**Supplementary Note: Sequence edits at the interface between an antibody Fv and a *Campylobacter sputorum* beta-lactamase**

The target is a beta-lactamase from *Campylobacter sputorum*, possibly a single domain of it; the binder is an antibody Fv, with chains VH and VL. Residues are numbered sequentially along each chain.

Target sequence: MLKKLFLFILFFCFSFGEELEEYISKCNNGDAKACLEAGVFYDSKEKDIIKRRELQKPLFQKGCDLGNGMSCLNLHSIYVFENKFIEALQYLKTGCENLNHPTSCQQLGLAYKMGDYGLNKDIKKAKFYYKKACKLGLQLSCNYAKEL

Starting design, VH and VL: VH: QVQLVQSGGEVKKPGASVKVSCKASGYTSNNDLISWVRQAPGQGLEWMGWILPGADLENYEQKFQGRVTMTTDTSTGTAYMELRSLTSDDTAVYYCARGLREPGKPEITFGLAVWGQGTTVTVSS VL: DIQLTQSPDSLAVSLGERATINCKSSQSIYDSYQKKNYLAWYQQKPGQPPKLLIYWASTRASGVPDRFSGSGSGTDFTLTISSLQAEDVAVYYCQQNYRMRATFGGGTKVDIK

Structure prediction before any mutation:
């Protein structure tokens, strides 16, 4: 009875480590979505937000490099939290311009509307990027483009 | 200006779940953390957690970990908070809130400047 | 996690007099990189959501009257109402967000004496 309970507890703990290790392994083998999943896994597993960001950055970086737009957006957000706006803008542009990620395009449209990341305000570009996000499926961006 | 409009009040039985919506008007930003705060009758404010819209990055208060889920829908600019396994201790007004945005910066200023009107959840048998 | 202790629990002040509310953090909430204290103050009236008064410990939010001021650093913070008005009767809360995990103080009820 006690030996079975100990084995059950050990199996349960091992299963959690296996899931994350599997995502990381797939990420290292070129699976862009696995890179995203590995990075997101730390949201529930690492409570220290500074340490969490440091664990997530290389995973989202690799996911972004492998073509996962959500990884680019997440990496952009981490750089915003660190006040690294040049780097943040770089990954926002990568997500939108290179990967056609709808949410990255919507955020870039806002950036030109407001003059974020060191950009000059440019309503014409804001409208352009909102229209791009709209065509990529974000109805809210269609409305934003019309309002400009 | 930005306004946060929440779903209407609900009456629930113990053991049920509740899902409260919070819709932003004006604009949405993936840098605009949406915080959830509740207040039981006659009690103080209690932080539940936050979510970063569109990125699905979240941080929950420990006591709610495992029974709260926060989500967003960037196509509508709506945030959601779902609280499961309700007890009478969960009777409260639930607020969504976010910080004020400084001009020219992509980040929200610390401090919860914009609040929803609150959603009353009553848990009774 | 960081605990905030407000004092007093309640306060009665004559109209036009100074009200002082204290908030003590169980650990420092000063960020030396940002050079900011992650402390905010809110006012809440019955049936209403909280209203932001002060952020970064001492910065007054837009539209908040000059009679409200915040001070302090590290672990000890104060909200001052320099000349209490009738409309200032409310519950006041401090809030910290150091490392993006928030907690609220227990609140201070302010009444007219």
């Amino acid at each position: 009875m006690l030996k079975k309970l100990f084995l059950f507890i050990l199996f349960f703990c091992f299963s959690f480590g296996e899931e994350l290790e599997e995502y990381i392994s797939k990420c290292n083998n070129g699976d862009a979505k696995a890179c995203l999943e590995a990075g997101v896994f730390y949201d529930s597993k690492e409570k220290d937000i500074i340490k969490r960001r440091e664990l997530q950055k290389p995973l989202f970086q690799k996911g972004c490099d492998l073509g996962n737009g959500m990884s680019c957006l997440n990496l952009h957000s981490i750089y915003v939290f660190e006040n690294k706006f040049i780097e943040a803008l770089q990954y926002l542009k990568t997500g939108c311009e290179n990967l056609n990620h709808p949410t990255s395009c919507q955020q870039l449209g806002l950036a030109y509307k407001m003059g974020d990341y060191g950009l000059n305000k440019d309503i014409k570009k804001a409208k352009f990027y909102y229209k791009k996000a709209c065509k990529l499926g974000l109805q809210l961006s269609c409305n934003y483009a019309k309002e400009l | 200006q930005v306004q946060l409009v929440q779903s209407g009040g609900e009456v629930k039985k113990p053991g049920a779940s509740v899902k409260v919506s919070c819709k932003a008007s004006g604009y949405t930003s993936n840098n605009d953390l949406i915080s959830w705060v509740r207040q039981a009758p006659g009690q103080g404010l209690e932080w539940m957690g936050w979510i970063l819209p569109g990125a699905d990055l979240e941080n929950y208060e420990q006591k709610f970990q495992g029974r709260v889920t926060m989500t967003t829908d960037t196509s509508t600019g709506t945030a959601y908070m779902e609280l499961r396994s309700l007890t009478s201790d969960d009777t409260a007004v639930y607020y969504c809130a976010r910080g004020l945005r400084e001009p020219g910066k992509p980040e929200i200023t610390f401090g919860l400047a914009v609040w929803g009107q609150g959603t009353t959840v009553t848990v009774s048998s | 996690d960081i605990q905030l202790t407000q004092s007093p629990d309640s306060l009665a002040v004559s109209l036009g007099e100074r009200a002082t509310i204290n908030c003590k953090s169980s650990q420092s909430i000063y960020d030396s990189y940002q050079k900011k204290n992650y402390l905010a103050w809110y006012q809440q009236k019955p049936g209403q959501p909280p209203k932001l008064l002060i952020y970064w410990a001492s910065t007054r939010a837009s539209g908040v009257p000059d009679r409200f001021s915040g001070s302090g650093s590290g672990t000890d913070f104060t909200l001052t109402i320099s000349s209490l008005q009738a409309e200032d009767v409310a519950v006041y809360y401090c809030q910290q967000n150091y490392r993006m995990r928030a907690t609220f103080g227990g609140g201070t009820k302010v009444d007219i004496k």

All structures and binding effects described here are inferred by computation; none is an experimental observation.

The modelled site lies mostly on target helices, with a few loop residues at its edges. It mixes nonpolar side chains (Leu73, Phe81, Phe85, Leu110, Met114) with polar and charged ones (Asp43, Lys47, Asn74, Gln107, Asp116). In the starting design, VH supplies most contacts. CDR-H1 lies along target Leu73, Gln107, Leu110 and Tyr144, CDR-H2 reaches target Ile49, Phe60 and Phe81, and CDR-H3 meets target Phe85, Met114, Asp116 and Tyr117. VL contributes Met100, against target Phe81.

1. The first design carries the edit Ser29Thr in CDR-H1 of VH. Predicted engagement of the target by the Ser29Thr variant wanes sharply, and the starting sequence remains the working design. VH Ser29 hydrogen-bonds to target Gln107, whereas the model finds no trustworthy placement for the variant. Threonine keeps the hydroxyl, so its extra bulk may be what this spot tolerates poorly.

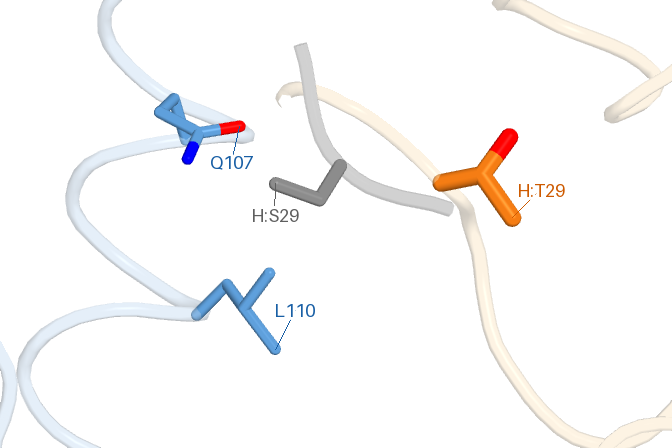
Close-up of VH Ser29Thr with target Gln107 and Leu110; the old side chain is gray, the new one orange and the target's residues blue. Throughout, dashed lines are the polar contacts of just the one model drawn; the text follows the consensus of the predictions, so the two can differ.

2. This design carries Met100Phe in CDR-L3 of VL. Benchmarked against the working design, the Met100Phe variant ranks about equally for predicted binding, and the edit is not kept. VL Met100 sits against target Phe81; Phe100 does the same and adds target Arg53. Both side chains are large and nonpolar, which probably explains why the exchange costs little.

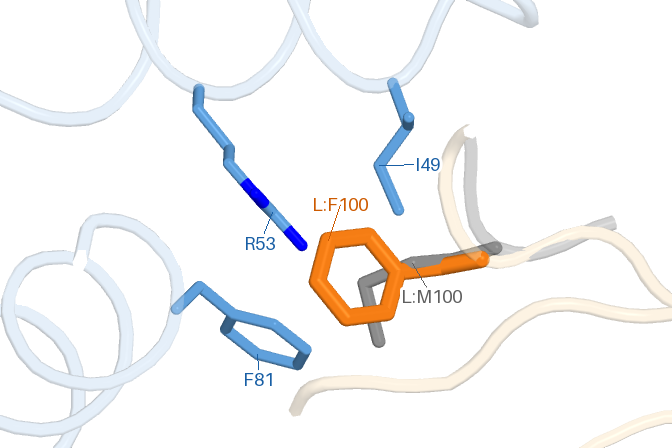
Close-up of VL Met100Phe with target Ile49, Arg53 and Phe81.

3. Two edits are made together: Glu107Asp in CDR-H3 of VH and Gln34Leu in CDR-L1 of VL. The pair appears to impair predicted binding to the target severely, and the working design stands. VH Glu107 has only marginal contact with target Asn83 and Phe85, and VL Gln34 only grazes Asn83. With both changed, no reliable pose emerges. Such slight contacts do not explain so large a loss, and the two edits cannot be separated.

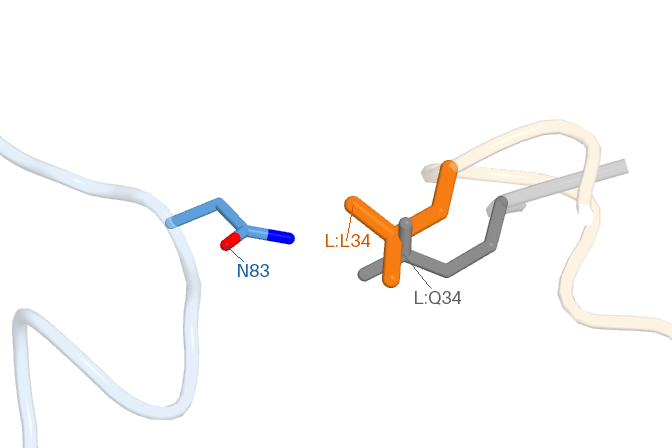
Close-up of VL Gln34Leu with target Asn83.

4. This design carries Asp56Glu in CDR-H2 of VH. The way I see it, Asp56Glu is a heavy loss for predicted binding, and it is set aside. VH Asp56 makes only slight contact with target Asp43, and the variant has no dependable pose. The charge is unchanged and the side chain merely longer, so the contacts leave the size of the drop unexplained.

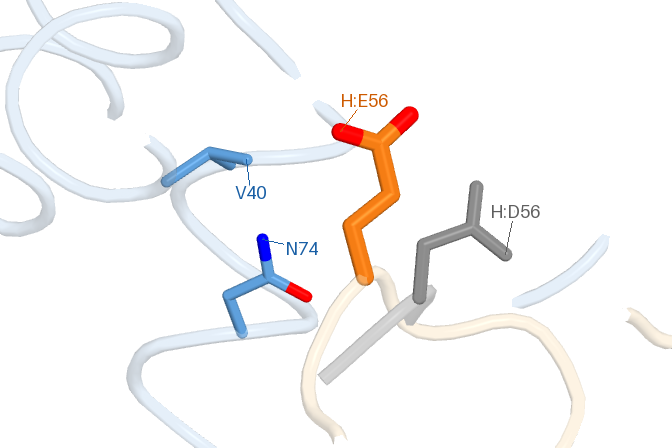
Close-up of VH Asp56Glu with target Val40 and Asn74.

5. Two VH edits are combined: Asn30Tyr in CDR-H1 and Leu57Val in CDR-H2. Predicted engagement of the target by the Asn30Tyr/Leu57Val variant wanes sharply, and neither edit is carried forward. VH Asn30 rests on target Leu73 and makes a backbone hydrogen bond to target Gln107, while VH Leu57 covers target Phe60. The variant yields no convincing pose. Tyrosine may be too bulky for the first site and valine too small for the second, but the pair does not show which matters.

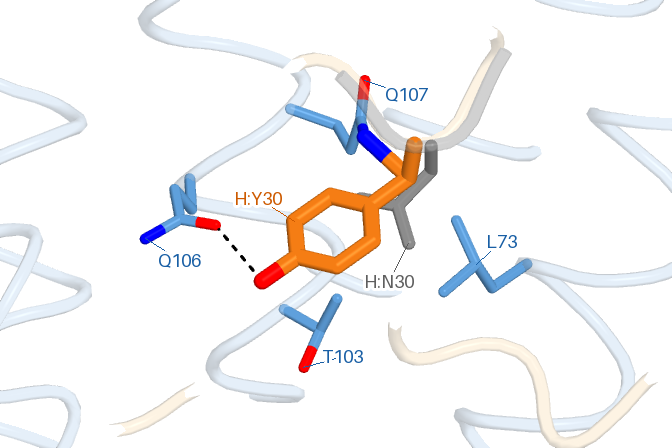
Close-up of VH Asn30Tyr with target Leu73, Thr103, Gln106 and Gln107.

6. This design carries Ala55Thr in CDR-H2 of VH. Benchmarked against the working design, the Ala55Thr variant ranks far higher for predicted binding and becomes the new working design. VH Ala55 only skims target Met70 and Asn74; Thr55 lies firmly against target Leu73. Nearby, VH Asp56 gains hydrogen bonds to target Asn74 and VH Gln62 gains one to target Lys47, while VH Arg101 loses its packing on target Met114. The larger side chain probably fills space that alanine leaves open.

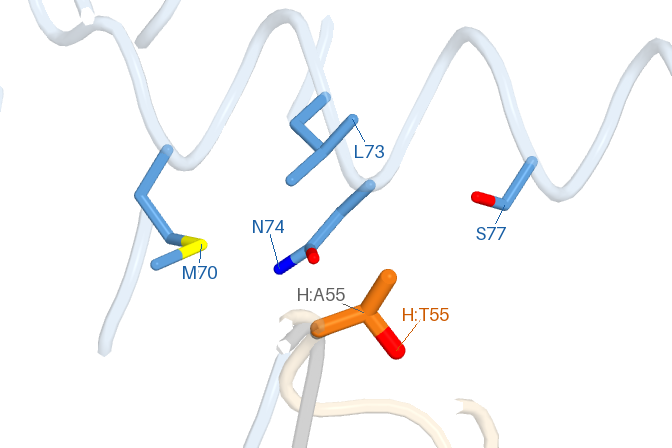
Close-up of VH Ala55Thr with target Met70, Leu73, Asn74 and Ser77.

7. This design pairs Asn30Thr in CDR-H1 of VH with Met100Phe in CDR-L3 of VL. The pair appears to improve predicted binding to the target, and both edits enter the working design. VH Thr30 keeps the contacts of Asn30 with target Leu73 and Gln107 and adds a hydrogen bond to Gln107, while VL Phe100 touches target Ile49 as well as Phe81. VH Tyr27, Pro103 and Gly104 also gain contacts with target Met114, though VH Lys105 leaves Phe85. Since Met100Phe alone is roughly neutral in the starting design, Asn30Thr may matter more, but it is never tested alone.

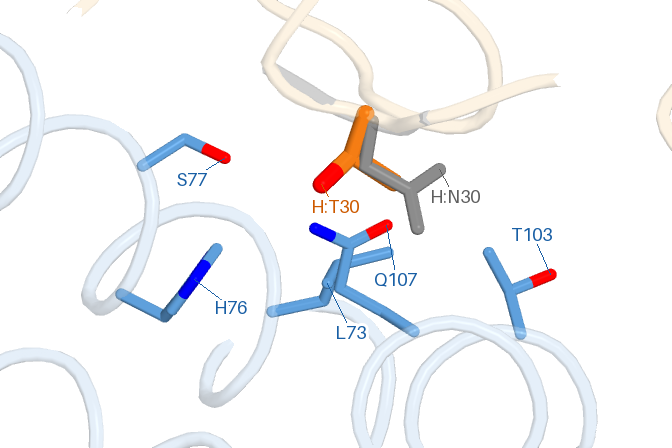
Close-up of VH Asn30Thr with target Leu73, His76, Ser77, Thr103 and Gln107.

8. This design carries Ala102Ile in CDR-L3 of VL. The way I see it, Ala102Ile is a severe loss for predicted binding, and the working design is retained. VL Ala102 has no lasting contact with the target, yet the variant cannot be placed with confidence. The bulkier isoleucine may disturb the antibody itself, but the target contacts offer no explanation.

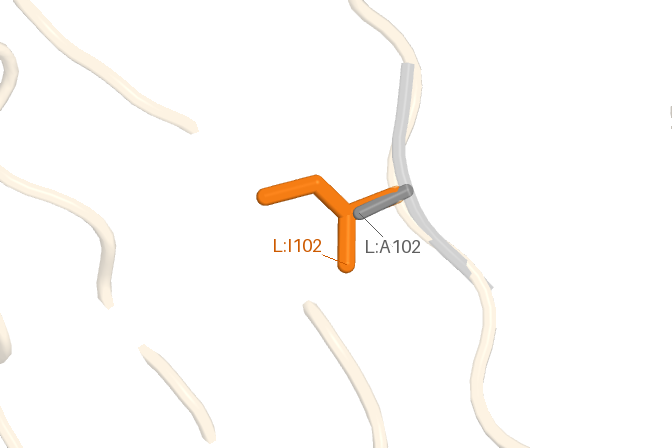
Close-up of VL Ala102Ile, with no target residue near enough to be drawn.

9. This design carries Arg101Leu in CDR-H3 of VH. Predicted engagement of the target by the Arg101Leu variant wanes sharply, and the edit is dropped. VH Arg101 forms a salt bridge with target Asp116; the variant has no credible pose. Leucine is uncharged and cannot replace that pairing, a likely reason for the loss.

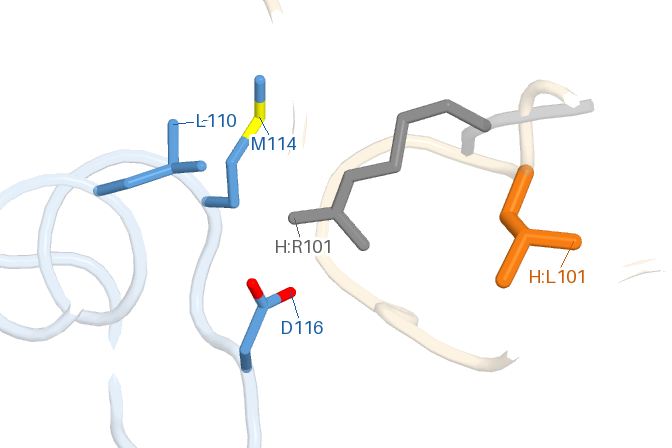
Close-up of VH Arg101Leu with target Leu110, Met114 and Asp116.

10. This design carries Asp56Met in CDR-H2 of VH. Benchmarked against the working design, the Asp56Met variant ranks about equally for predicted binding, and Asp56 stays. VH Asp56 touches target Val40 and Asn74, with hydrogen bonds to Asn74 from both backbone and side chain. Met56 keeps the backbone bond, loses the side-chain one, and rests on target Leu36, Val40 and Met70. Added nonpolar contact plausibly offsets the lost polar one.

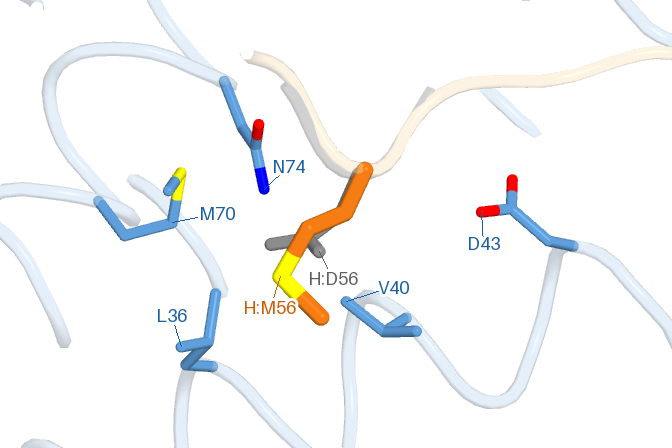
Close-up of VH Asp56Met with target Leu36, Val40, Asp43, Met70 and Asn74.

11. Two VH edits are made together: Gly54Leu in CDR-H2 and Phe110Pro in CDR-H3. The pair appears to impair predicted binding to the target severely, and the working design is unchanged. Leu54 gains packing on target Leu73, where Gly54 only brushes past, and Pro110 loses a faint contact with target Phe81. Meanwhile VH Thr28 loses its hydrogen bond to target Tyr144, and VH Ser29 and the backbone of Thr30 lose theirs to Gln107. The bulk of leucine may push CDR-H1 away, though either edit could be responsible.

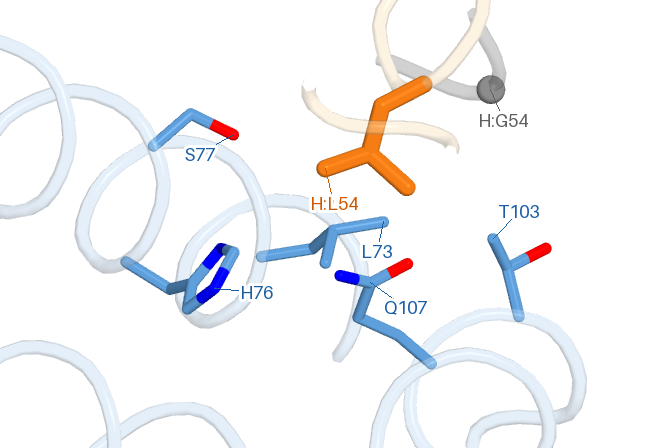
Close-up of VH Gly54Leu with target Leu73, His76, Ser77, Thr103 and Gln107.

12. This design carries Pro106Gln in CDR-H3 of VH. The way I see it, Pro106Gln is a severe loss for predicted binding, and Pro106 is kept. That proline nestles against target Phe85, Asp116 and Tyr117, and the model offers no secure pose for the glutamine variant. A polar, flexible side chain probably suits this partly aromatic surface less well.

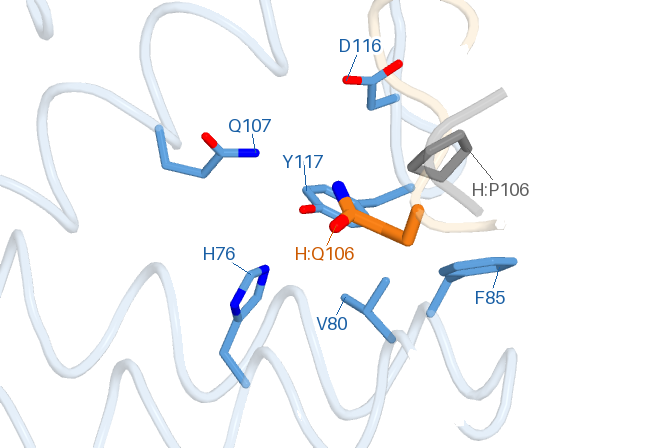
Close-up of VH Pro106Gln with target His76, Val80, Phe85, Gln107, Asp116 and Tyr117.

13. This design carries Asp56Glu in CDR-H2 of VH, now in the current working design. Predicted engagement of the target by the Asp56Glu variant persists about unchanged, and the edit is not adopted. VH Glu56 keeps the backbone hydrogen bond to target Asn74 and contact with Val40, gives up the side-chain bond to Asn74, and gains Met70. The same edit fares far worse in the starting design, so its effect evidently depends on the surrounding sequence.

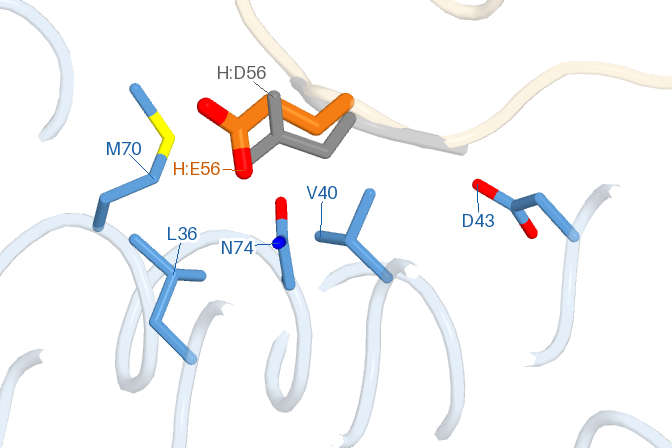
Close-up of VH Asp56Glu with target Leu36, Val40, Asp43, Met70 and Asn74.

14. This design carries Pro103Trp in CDR-H3 of VH. Benchmarked against the working design, the Pro103Trp variant ranks lower for predicted binding, and Pro103 remains. VH Trp103 keeps the proline's contact with target Met114 and adds Leu110, but VH Tyr27 loses Leu110 and VL Phe100 loses Ile49. The large tryptophan probably displaces neighbors rather than adding to them.

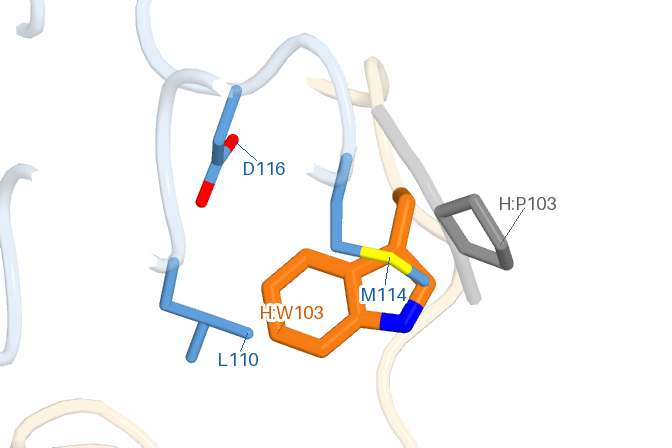
Close-up of VH Pro103Trp with target Leu110, Met114 and Asp116.

15. This design carries Gly26Met in CDR-H1 of VH. The edit appears to impair predicted binding to the target severely, and it is discarded. VH Gly26 lies at the fringe of target Tyr144, and Met26 finds no stable contact of its own. VH Tyr27 loses target Met114, Asp56 its packing on Asn74, and Thr74 its contact with Leu138. A long side chain in place of none may disrupt the loop.

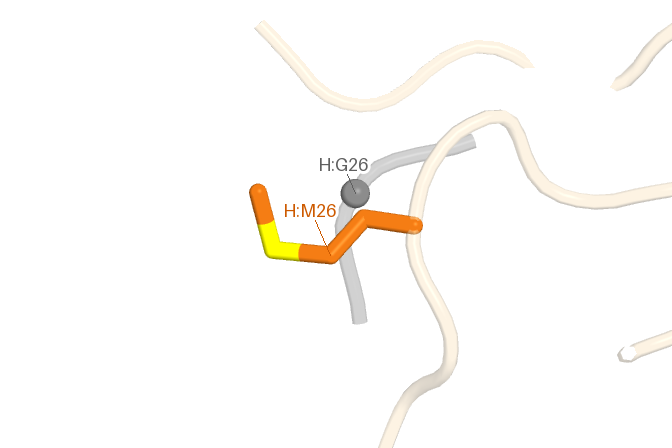
Close-up of VH Gly26Met, with no target residue near enough to be drawn.

16. This design carries Pro53Phe in CDR-H2 of VH. The way I see it, Pro53Phe is a gain for predicted binding, and it joins the working design. Neither Pro53 nor Phe53 holds a steady contact with the target. Instead, VH Tyr27 moves from target Met114 to Lys113, Tyr130 and Tyr144, while VH Arg101 loses its salt bridge with Asp116. Any benefit is therefore indirect, and the contacts do not show how it arises.

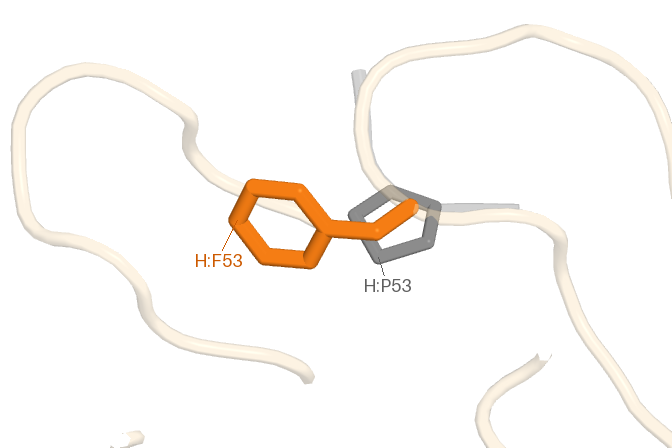
Close-up of VH Pro53Phe, with no target residue near enough to be drawn.

The last working design is the best overall, predicted to bind far better than the starting design. It carries Asn30Thr, Pro53Phe and Ala55Thr in VH and Met100Phe in VL.

Final design, VH and VL: VH: QVQLVQSGGEVKKPGASVKVSCKASGYTSTNDLISWVRQAPGQGLEWMGWILFGTDLENYEQKFQGRVTMTTDTSTGTAYMELRSLTSDDTAVYYCARGLREPGKPEITFGLAVWGQGTTVTVSS VL: DIQLTQSPDSLAVSLGERATINCKSSQSIYDSYQKKNYLAWYQQKPGQPPKLLIYWASTRASGVPDRFSGSGSGTDFTLTISSLQAEDVAVYYCQQNYRFRATFGGGTKVDIK

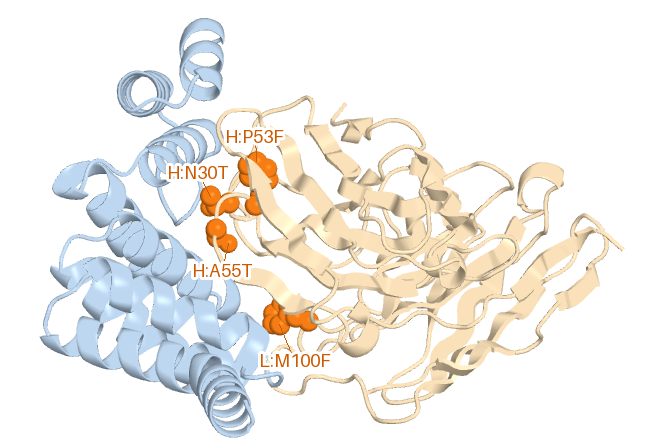
The whole final complex, with the target pale blue, the binder pale orange and the side chains that differ from the start as orange spheres.

Taken together, the predictions favor a VH-led interface. In CDR-H1, they favor small hydroxyl side chains at VH 29 and 30, facing target Gln107 and Leu73, with serine preferred to threonine at 29; the case for Thr30 rests on a paired edit. Gly26 is best left alone, and Tyr27 offers an aromatic surface to target Tyr130 and Tyr144. In CDR-H2, Thr55 against target Leu73 has the clearest support. Position 56 accepts aspartate, glutamate or methionine once Thr55, Thr30 and VL Phe100 are present, but glutamate fares badly without them. Phe53 is favored without a clear reason.

In CDR-H3, the predictions favor compact prolines at 103 and 106, against target Met114 and the Phe85/Tyr117 surface. Arg101 also merits keeping, because leucine is poorly tolerated there, although its salt bridge to target Asp116 is absent from the final model. In VL, a large nonpolar side chain at 100 suits target Phe81, and Ala102 should stay small. The main things to avoid are added bulk at tight loop positions, loss of charge at VH 101, and a polar replacement for Pro106.